Edits to a minibinder against a Planctomycetota NLP1-9 GAF domain-containing protein

The target is an NLP1-9 GAF domain-containing protein from Planctomycetota, possibly a single domain of it.

Target sequence: MDSAKMLSTMEGICNQHGWHLGVFYLLEDDRLNCAGQETCIKNPHLRAYQEECKKYKFKKGVGVPGRVWQNQNYEWVNNVQNLDVSEYPRAAPAKTMGIKASLGVPYKQDGNFMGVMEFFNINKVECDSAMVQDIMKKCGG

Starting minibinder: SEMSPEEFSSRLAKVLRRMLAKRAAGEPIEPTEEERAVLAQAESVREGALRYDREQSPEGRRRRRRQ

The two are predicted to dock like this:
């Protein structure tokens, strides 16, 4: 995977659409694992949540990253604090650190699925289909 | 002073796991002094994120330029 291109895409999306944090879950064998240093932090207080994301490895179908992987389609959550731990394994730290909106998107390079980009906002954000289609295009290409 | 983001995240995970276990058992929980420090930093992180976001909004940027 071209990590510089991936990070540039993530940063562009965060800047253009106002996301406060972007992380990437790389497909490694049968798990999605947070790449760690390839992240976009627009709100510096969310560094702690980025560190928390590094502790989760998602199976196919588990959590937002796992469901995005399974379905090969985006998942938008207006407020993750409304989900229980069975739907959102990061529920407790997300609530504690003030994470609300989440968007997960499959990321592909040259037609190959590499993993899942996940974006966060500390405000509730209603799904915007035009924004989602733009982000999906940037992540497919 | 404040813990690093990595240390804070690790300690918070332990605190939250303990609190969830006590809540599931129907037991009262009383945080230790160390746990209270971690929870205080969690509140500071959440409040700081909200304050930062307000200050970076168009309205917040205009207010700061006037100062």
């Amino acid at each position: 995977m071209d990590s510089a291109k991936m990070l540039s895409t993530m940063e562009g999306i965060c800047n253009q659409h106002g996301w406060h944090l972007g992380v990437f879950y790389l497909l490694e064998d049968d798990r999605l694992n947070c790449a760690g240093q390839e992240t976009c932090i627009k709100n510096p207080h969310l560094r702690a949540y980025q560190e928390e994301c590094k502790k989760y490895k998602f199976k196919k179908g588990v959590g937002v990253p796992g469901r995005v992987w399974q379905n090969q389609n985006y998942e938008w959550v207006n407020n993750v604090q409304n989900l229980d731990v069975s739907e959102y394994p990061r529920a407790a730290p997300a609530k504690t650190m003030g994470i609300k909106a989440s968007l997960g998107v499959p990321y592909k390079q040259d037609g190959n699925f590499m993993g899942v980009m996940e974006f966060f906002n500390i405000n509730k954000v209603e799904c915007d289909s035009a924004m989602v289609q733009d982000i999906m295009k940037k992540c497919g290409g | 002073s404040e813990m690093s983001p990595e240390e804070f995240s690790s300690r918070l995970a332990k605190v939250l796991r303990r609190m969830l276990a006590k809540r599931a058992a129907g037991e009262p929980i009383e945080p230790t002094e160390e746990e209270r420090a971690v929870l205080a930093q969690a509140e500071s992180v959440r409040e700081g994120a909200l304050r930062y976001d307000r200050e970076q909004s168009p309205e917040g940027r205009r207010r700061r330029r006037r100062q």

Nothing here was measured experimentally; all structures and effects on binding are computational predictions.

The first mutant, S4T, changes a binder loop residue that makes no lasting contact with the target. Predicted binding is essentially unchanged. Thr4 also stays clear of the target, so its extra methyl group probably has nothing to act on.

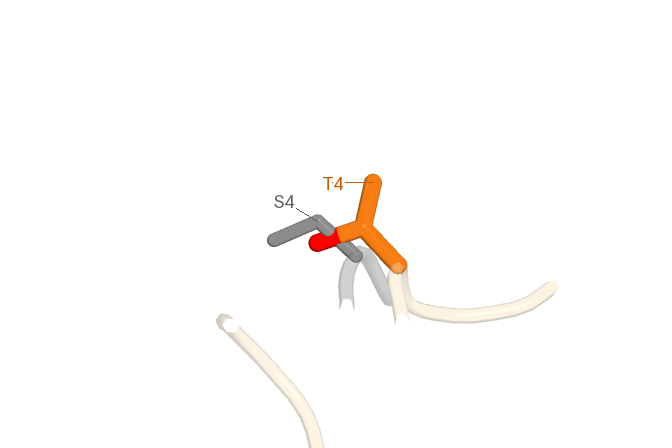
S4T, with no target residue near enough to draw; close-ups show old side chains in gray, new ones in orange and target residues in blue. The close-ups each come from a single predicted structure, whose polar contacts are dashed; a bond that most other predictions lack is treated as absent in the text.

P31L replaces another binder loop residue away from the interface. It ranks about level with the starting design. Leu31 finds no partner, while binder Asp53 gains packing against target His20 and binder Gly48 loses its backbone hydrogen bond to target His45.

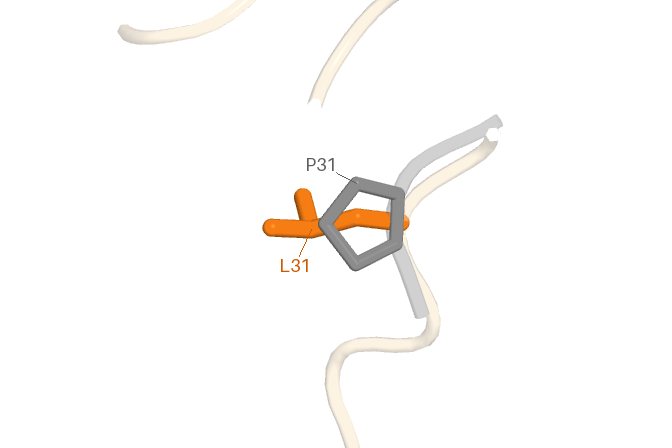
P31L, with no target residue in range.

G48L/D53Y alters the binder's second helix, where the Gly48 backbone bonds to target His45, and Asp53 hydrogen-bonds to target His20 and Asn123 while resting on Ile122. Predicted affinity falls sharply, and no reliable binding mode emerges. Added bulk or the loss of the carboxylate's bonds could be responsible.

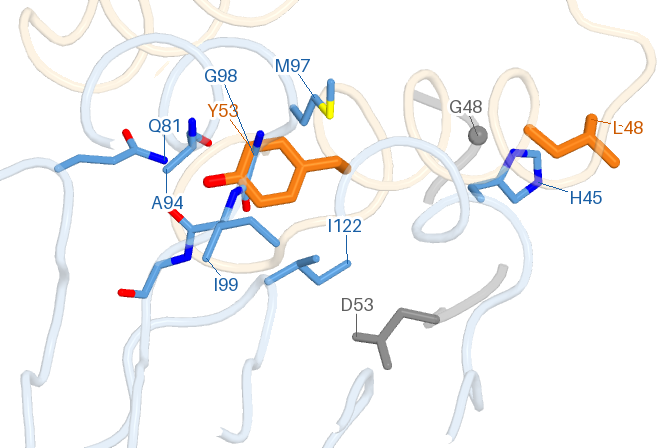
G48L/D53Y overlaid on the earlier pose, with target residues including His45, Met97 and Ile122.

L16F/R46L edits both helices. Binder Leu16 lies against target Ala92 and Pro93, and binder Arg46 against Met97 and Gly98. Predicted binding is much weaker. Phe16 meets target Ala92 and Thr96, while Leu46 only grazes Thr96, Met97 and Gly98. Binder Tyr52 gains a hydrogen bond to the target Lys42 backbone, but binder Leu12, Gly48 and Ala49 each lose a contact, suggesting that the pair disturbs the fit of both helices.

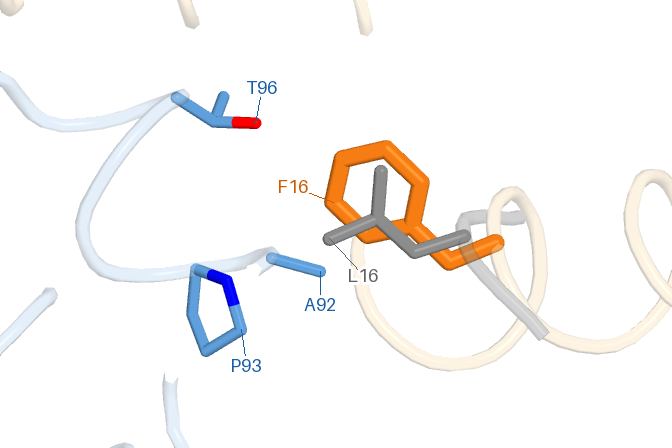
L16F beside target Ala92, Pro93 and Thr96.

In A42P/Y52I, the second helix loses Ala42, which brushes target Thr96, and Tyr52, which covers target Asn43, Pro44 and His45. The mutant ranks far worse and cannot be placed with confidence. Proline may distort the helix, and isoleucine lacks the ring's broad surface, but their effects are not separated.

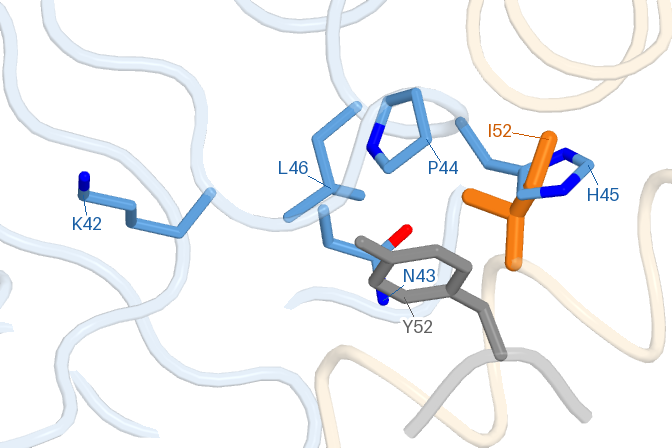
Y52I superposed on the earlier pose, near target Lys42 through Leu46.

E6K/S10D changes charges on the first helix. Binder Glu6 sits against the like-charged target Glu51, and binder Ser10 scarcely reaches target Lys55. Predicted affinity rises, and this mutant becomes the running best. Lys6 still packs against Glu51 and Asp10 forms a salt bridge with Lys55, although binder Ser9 loses its backbone bond to that lysine. Relieving a repulsion and adding an ion pair plausibly explain the gain, in unknown shares.

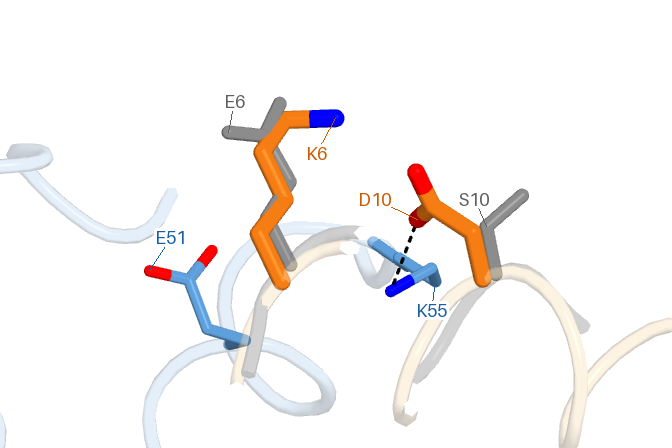
E6K/S10D with target Glu51 and Lys55.

On this background, S4T/A13S combines the contact-free loop position with first-helix Ala13, which touches target Lys55. Predicted affinity holds steady, and the edits are not kept. Thr4 remains free, Ser13 hydrogen-bonds to target Glu52 and Lys55, and binder Ser9 regains its backbone bond. The new bonds may merely replace ones to water.

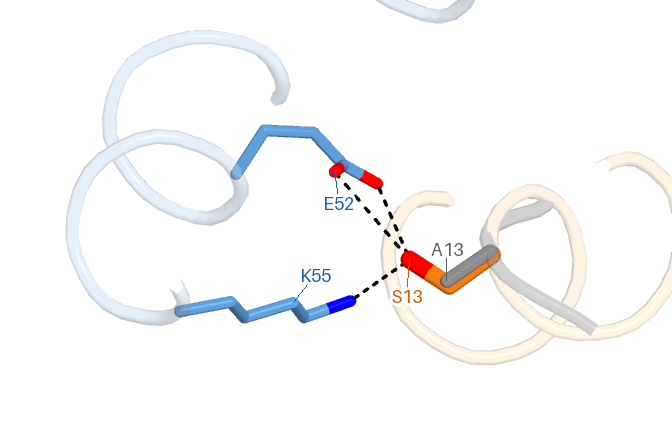
A13S with target Glu52 and Lys55.

S4T is then made alone in the running best, where Ser4 again has no stable partner. The mutant ranks about the same. Thr4 makes no steady contact either, consistent with a position outside the interface.

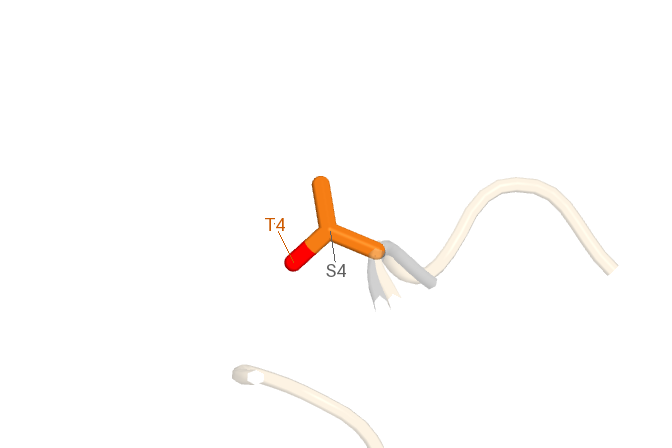
S4T, with no target residue close enough to show.

V45G/L50F changes two second-helix residues: Val45 rests on target His45, and Leu50 on target Ile122. The pair is predicted to destabilize the complex greatly, leaving no dependable pose. Glycine removes packing surface and favors helices poorly, while phenylalanine may be too large; either could account for the loss.

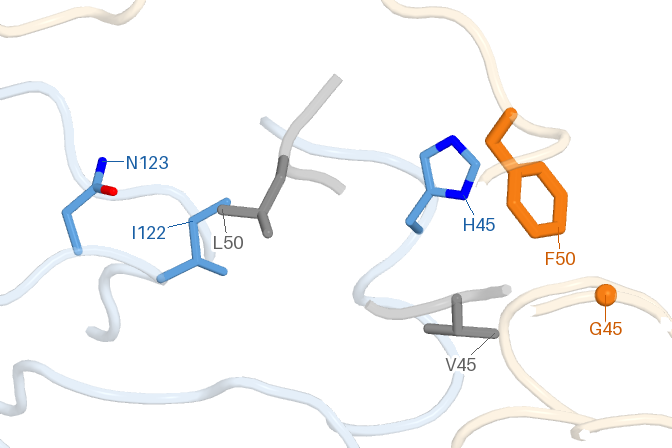
V45G/L50F laid onto the earlier pose, with target His45, Ile122 and Asn123.

S9N/D10E lengthens two polar side chains on the first helix. Binder Ser9 hydrogen-bonds to target Lys55 and to both the side chain and backbone of Glu52, while binder Asp10 pairs with Lys55. Predicted binding is far weaker, and the placement of the binder is uncertain. Since the charge is preserved, this network may depend on short side chains.

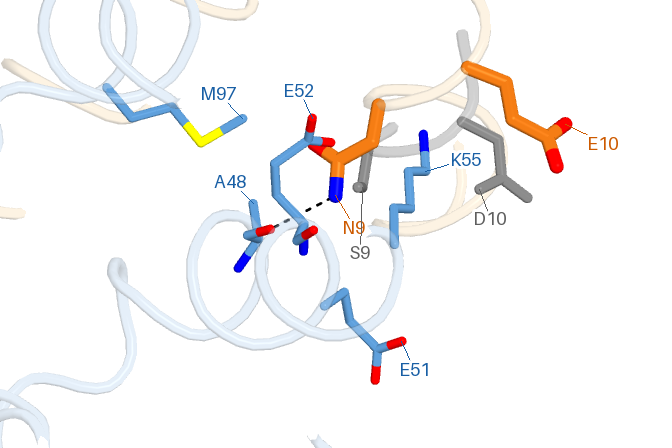
S9N/D10E near target Glu51, Glu52 and Lys55.

L16F/D53E revisits binder Leu16, on target Ala92 and Pro93, and binder Asp53, bonded to His20 and Asn123. It is expected to reduce affinity. Phe16 adds target Thr96 to its contacts, but binder Leu12 loses Met97. Glu53 packs against target His20 and Ile122 and bonds to Asn43 in place of the original partners. Both mutants containing Phe16 lose the Leu12 contact, hinting at crowding, though that edit is never tested alone.

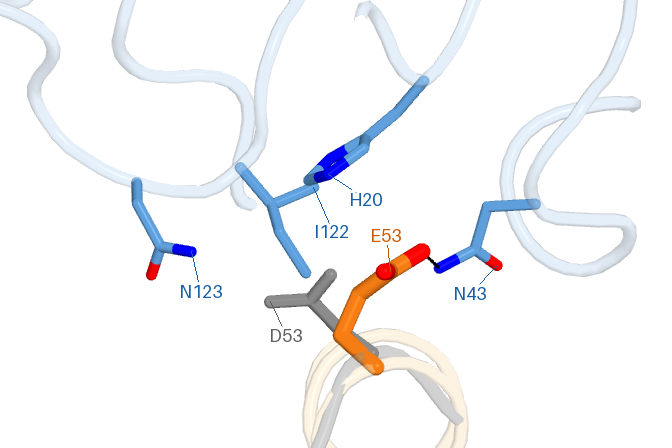
D53E with target His20, Asn43, Ile122 and Asn123.

P31L is next applied to the running best, whose Pro31 lies off the interface. Predicted binding hardly moves. Leu31 still makes no lasting contact, which probably explains the indifference.

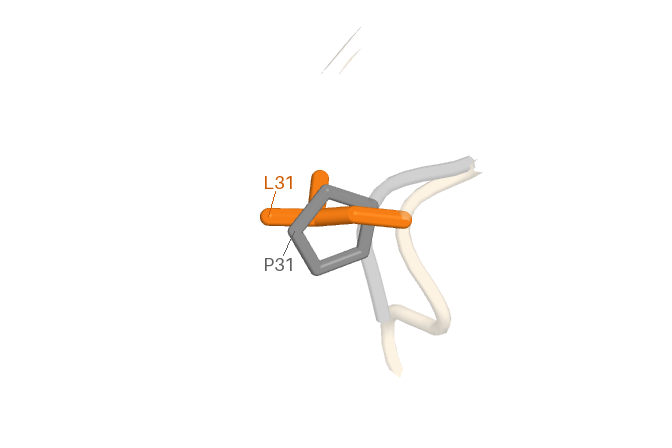
P31L, with no target residue nearby to display.

F8L shrinks a first-helix residue that packs against target Ala48. The edit is expected to enhance affinity and joins E6K/S10D in the running best. Leu8 only skims Ala48; binder Ser9 gains packing against target Glu51, and binder Arg46 loses a hydrogen bond to the target Thr96 backbone. The smaller residue may let the helix settle better, but the contacts do not clearly explain the gain.

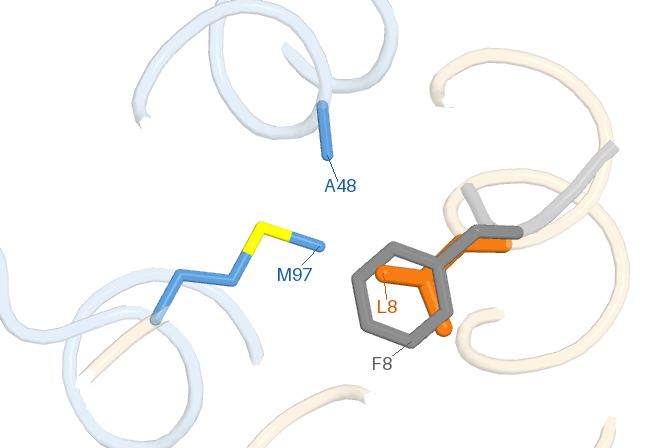
F8L with target Ala48 and Met97.

L12H/A49Q replaces binder Leu12, which lies on target Thr96 and Met97, and binder Ala49, which touches target His45 and bonds to Asn43 through its backbone. Predicted affinity drops steeply, with no trustworthy pose. Both edits put polar groups into packing sites, a likely cost at either position.

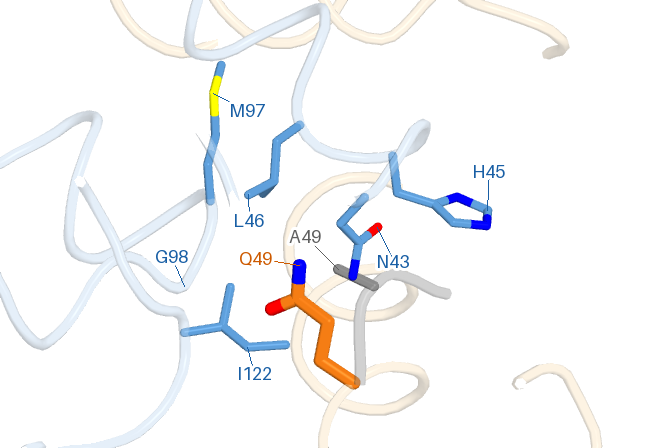
A49Q overlaid on the earlier pose, with target residues including Asn43, His45 and Ile122.

A49Q/L50K pairs the same edit at binder Ala49, beside target Asn43 and His45, with a change to Leu50, on target Ile122. This mutant ranks much worse and yields no convincing complex. Glutamine may not fit where alanine approaches so closely, and lysine brings charge to a nonpolar contact; neither is isolated.

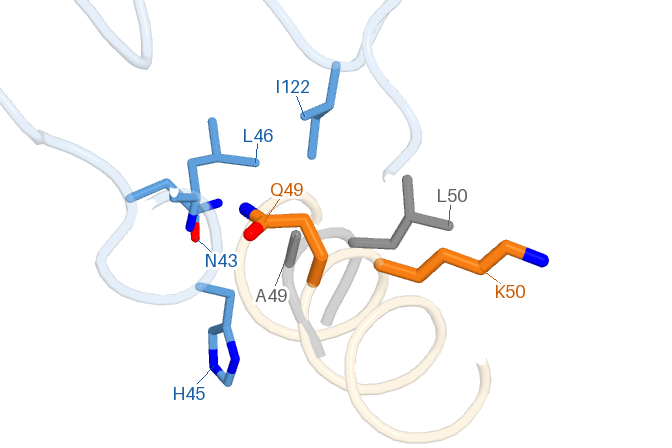
A49Q/L50K superposed on the earlier pose, with target Asn43, His45, Leu46 and Ile122.

Y52M changes only the binder tyrosine that spans target Asn43, Pro44 and His45. Predicted binding is much weaker. The binder adopts a different pose in which Met52 has no steady contact, suggesting that a flexible hydrophobic chain cannot stand in for the flat ring.

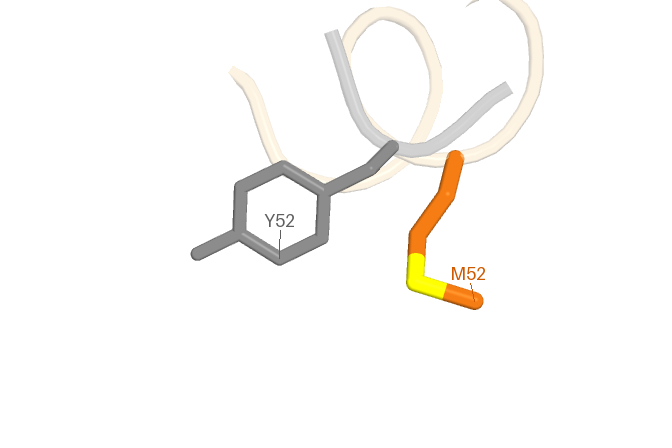
Y52M with the old binder laid onto the new pose and no target residue in range.

A13R/R46E exchanges binder Ala13, next to target Lys55, and binder Arg46, against target Met97 and Gly98. A large destabilization of the complex is predicted, and no pose is well supported. Arg13 would put positive charge near Lys55, while Glu46, like Leu46 earlier, lacks arginine's reach. Either may contribute.

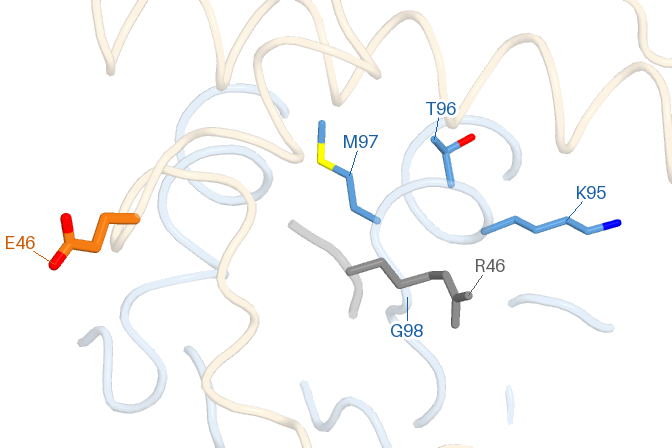
R46E laid onto the earlier pose, with target Lys95, Thr96, Met97 and Gly98.

Y52Q puts an amide in place of the binder ring that covers target Asn43, Pro44 and His45. Predicted affinity falls greatly. The pose changes and Gln52 holds no stable contact. Since polar and nonpolar replacements both fare badly, the tyrosine's shape probably helps to anchor the second helix.

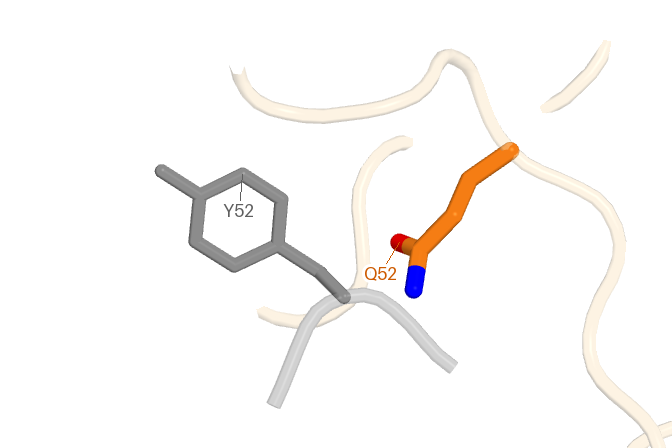
Y52Q with the old binder laid onto the new pose and no target residue near enough to draw.

The best design overall carries E6K/F8L/S10D. It ranks far better than the starting design, and its interface is predicted with confidence.

Final sequence: SEMSPKELSDRLAKVLRRMLAKRAAGEPIEPTEEERAVLAQAESVREGALRYDREQSPEGRRRRRRQ

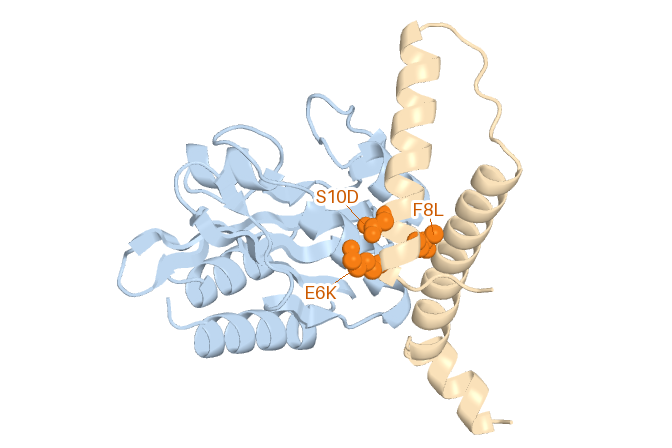
The final complex, with the target in pale blue, the binder in pale orange and side chains that differ from the start as orange spheres.

Along the binder's first helix, the predictions favor complementary charge and modest size: Lys6 by target Glu51, Asp10 by target Lys55, a short hydrogen-bonding Ser9 at target Glu52 and Lys55, and leucine rather than phenylalanine at position 8. Binder Leu12 and Leu16 supply aliphatic packing against target Thr96, Met97, Ala92 and Pro93.

On the second helix, the clearest preference is for Tyr52 over target Asn43, Pro44 and His45. Evidence from paired edits also favors keeping binder Val45 and a small Ala49 at target His45, a small Gly48, a long Arg46 along target Met97 and Gly98, Leu50 on target Ile122, and a short Asp53 bonded to target His20 and Asn123. The predictions argue against losing the tyrosine ring, placing like charges together, and adding bulk, polarity or helix-breaking residues at close packing sites. The edits tried at binder loop positions 4 and 31, and serine at position 13, bring no predicted benefit.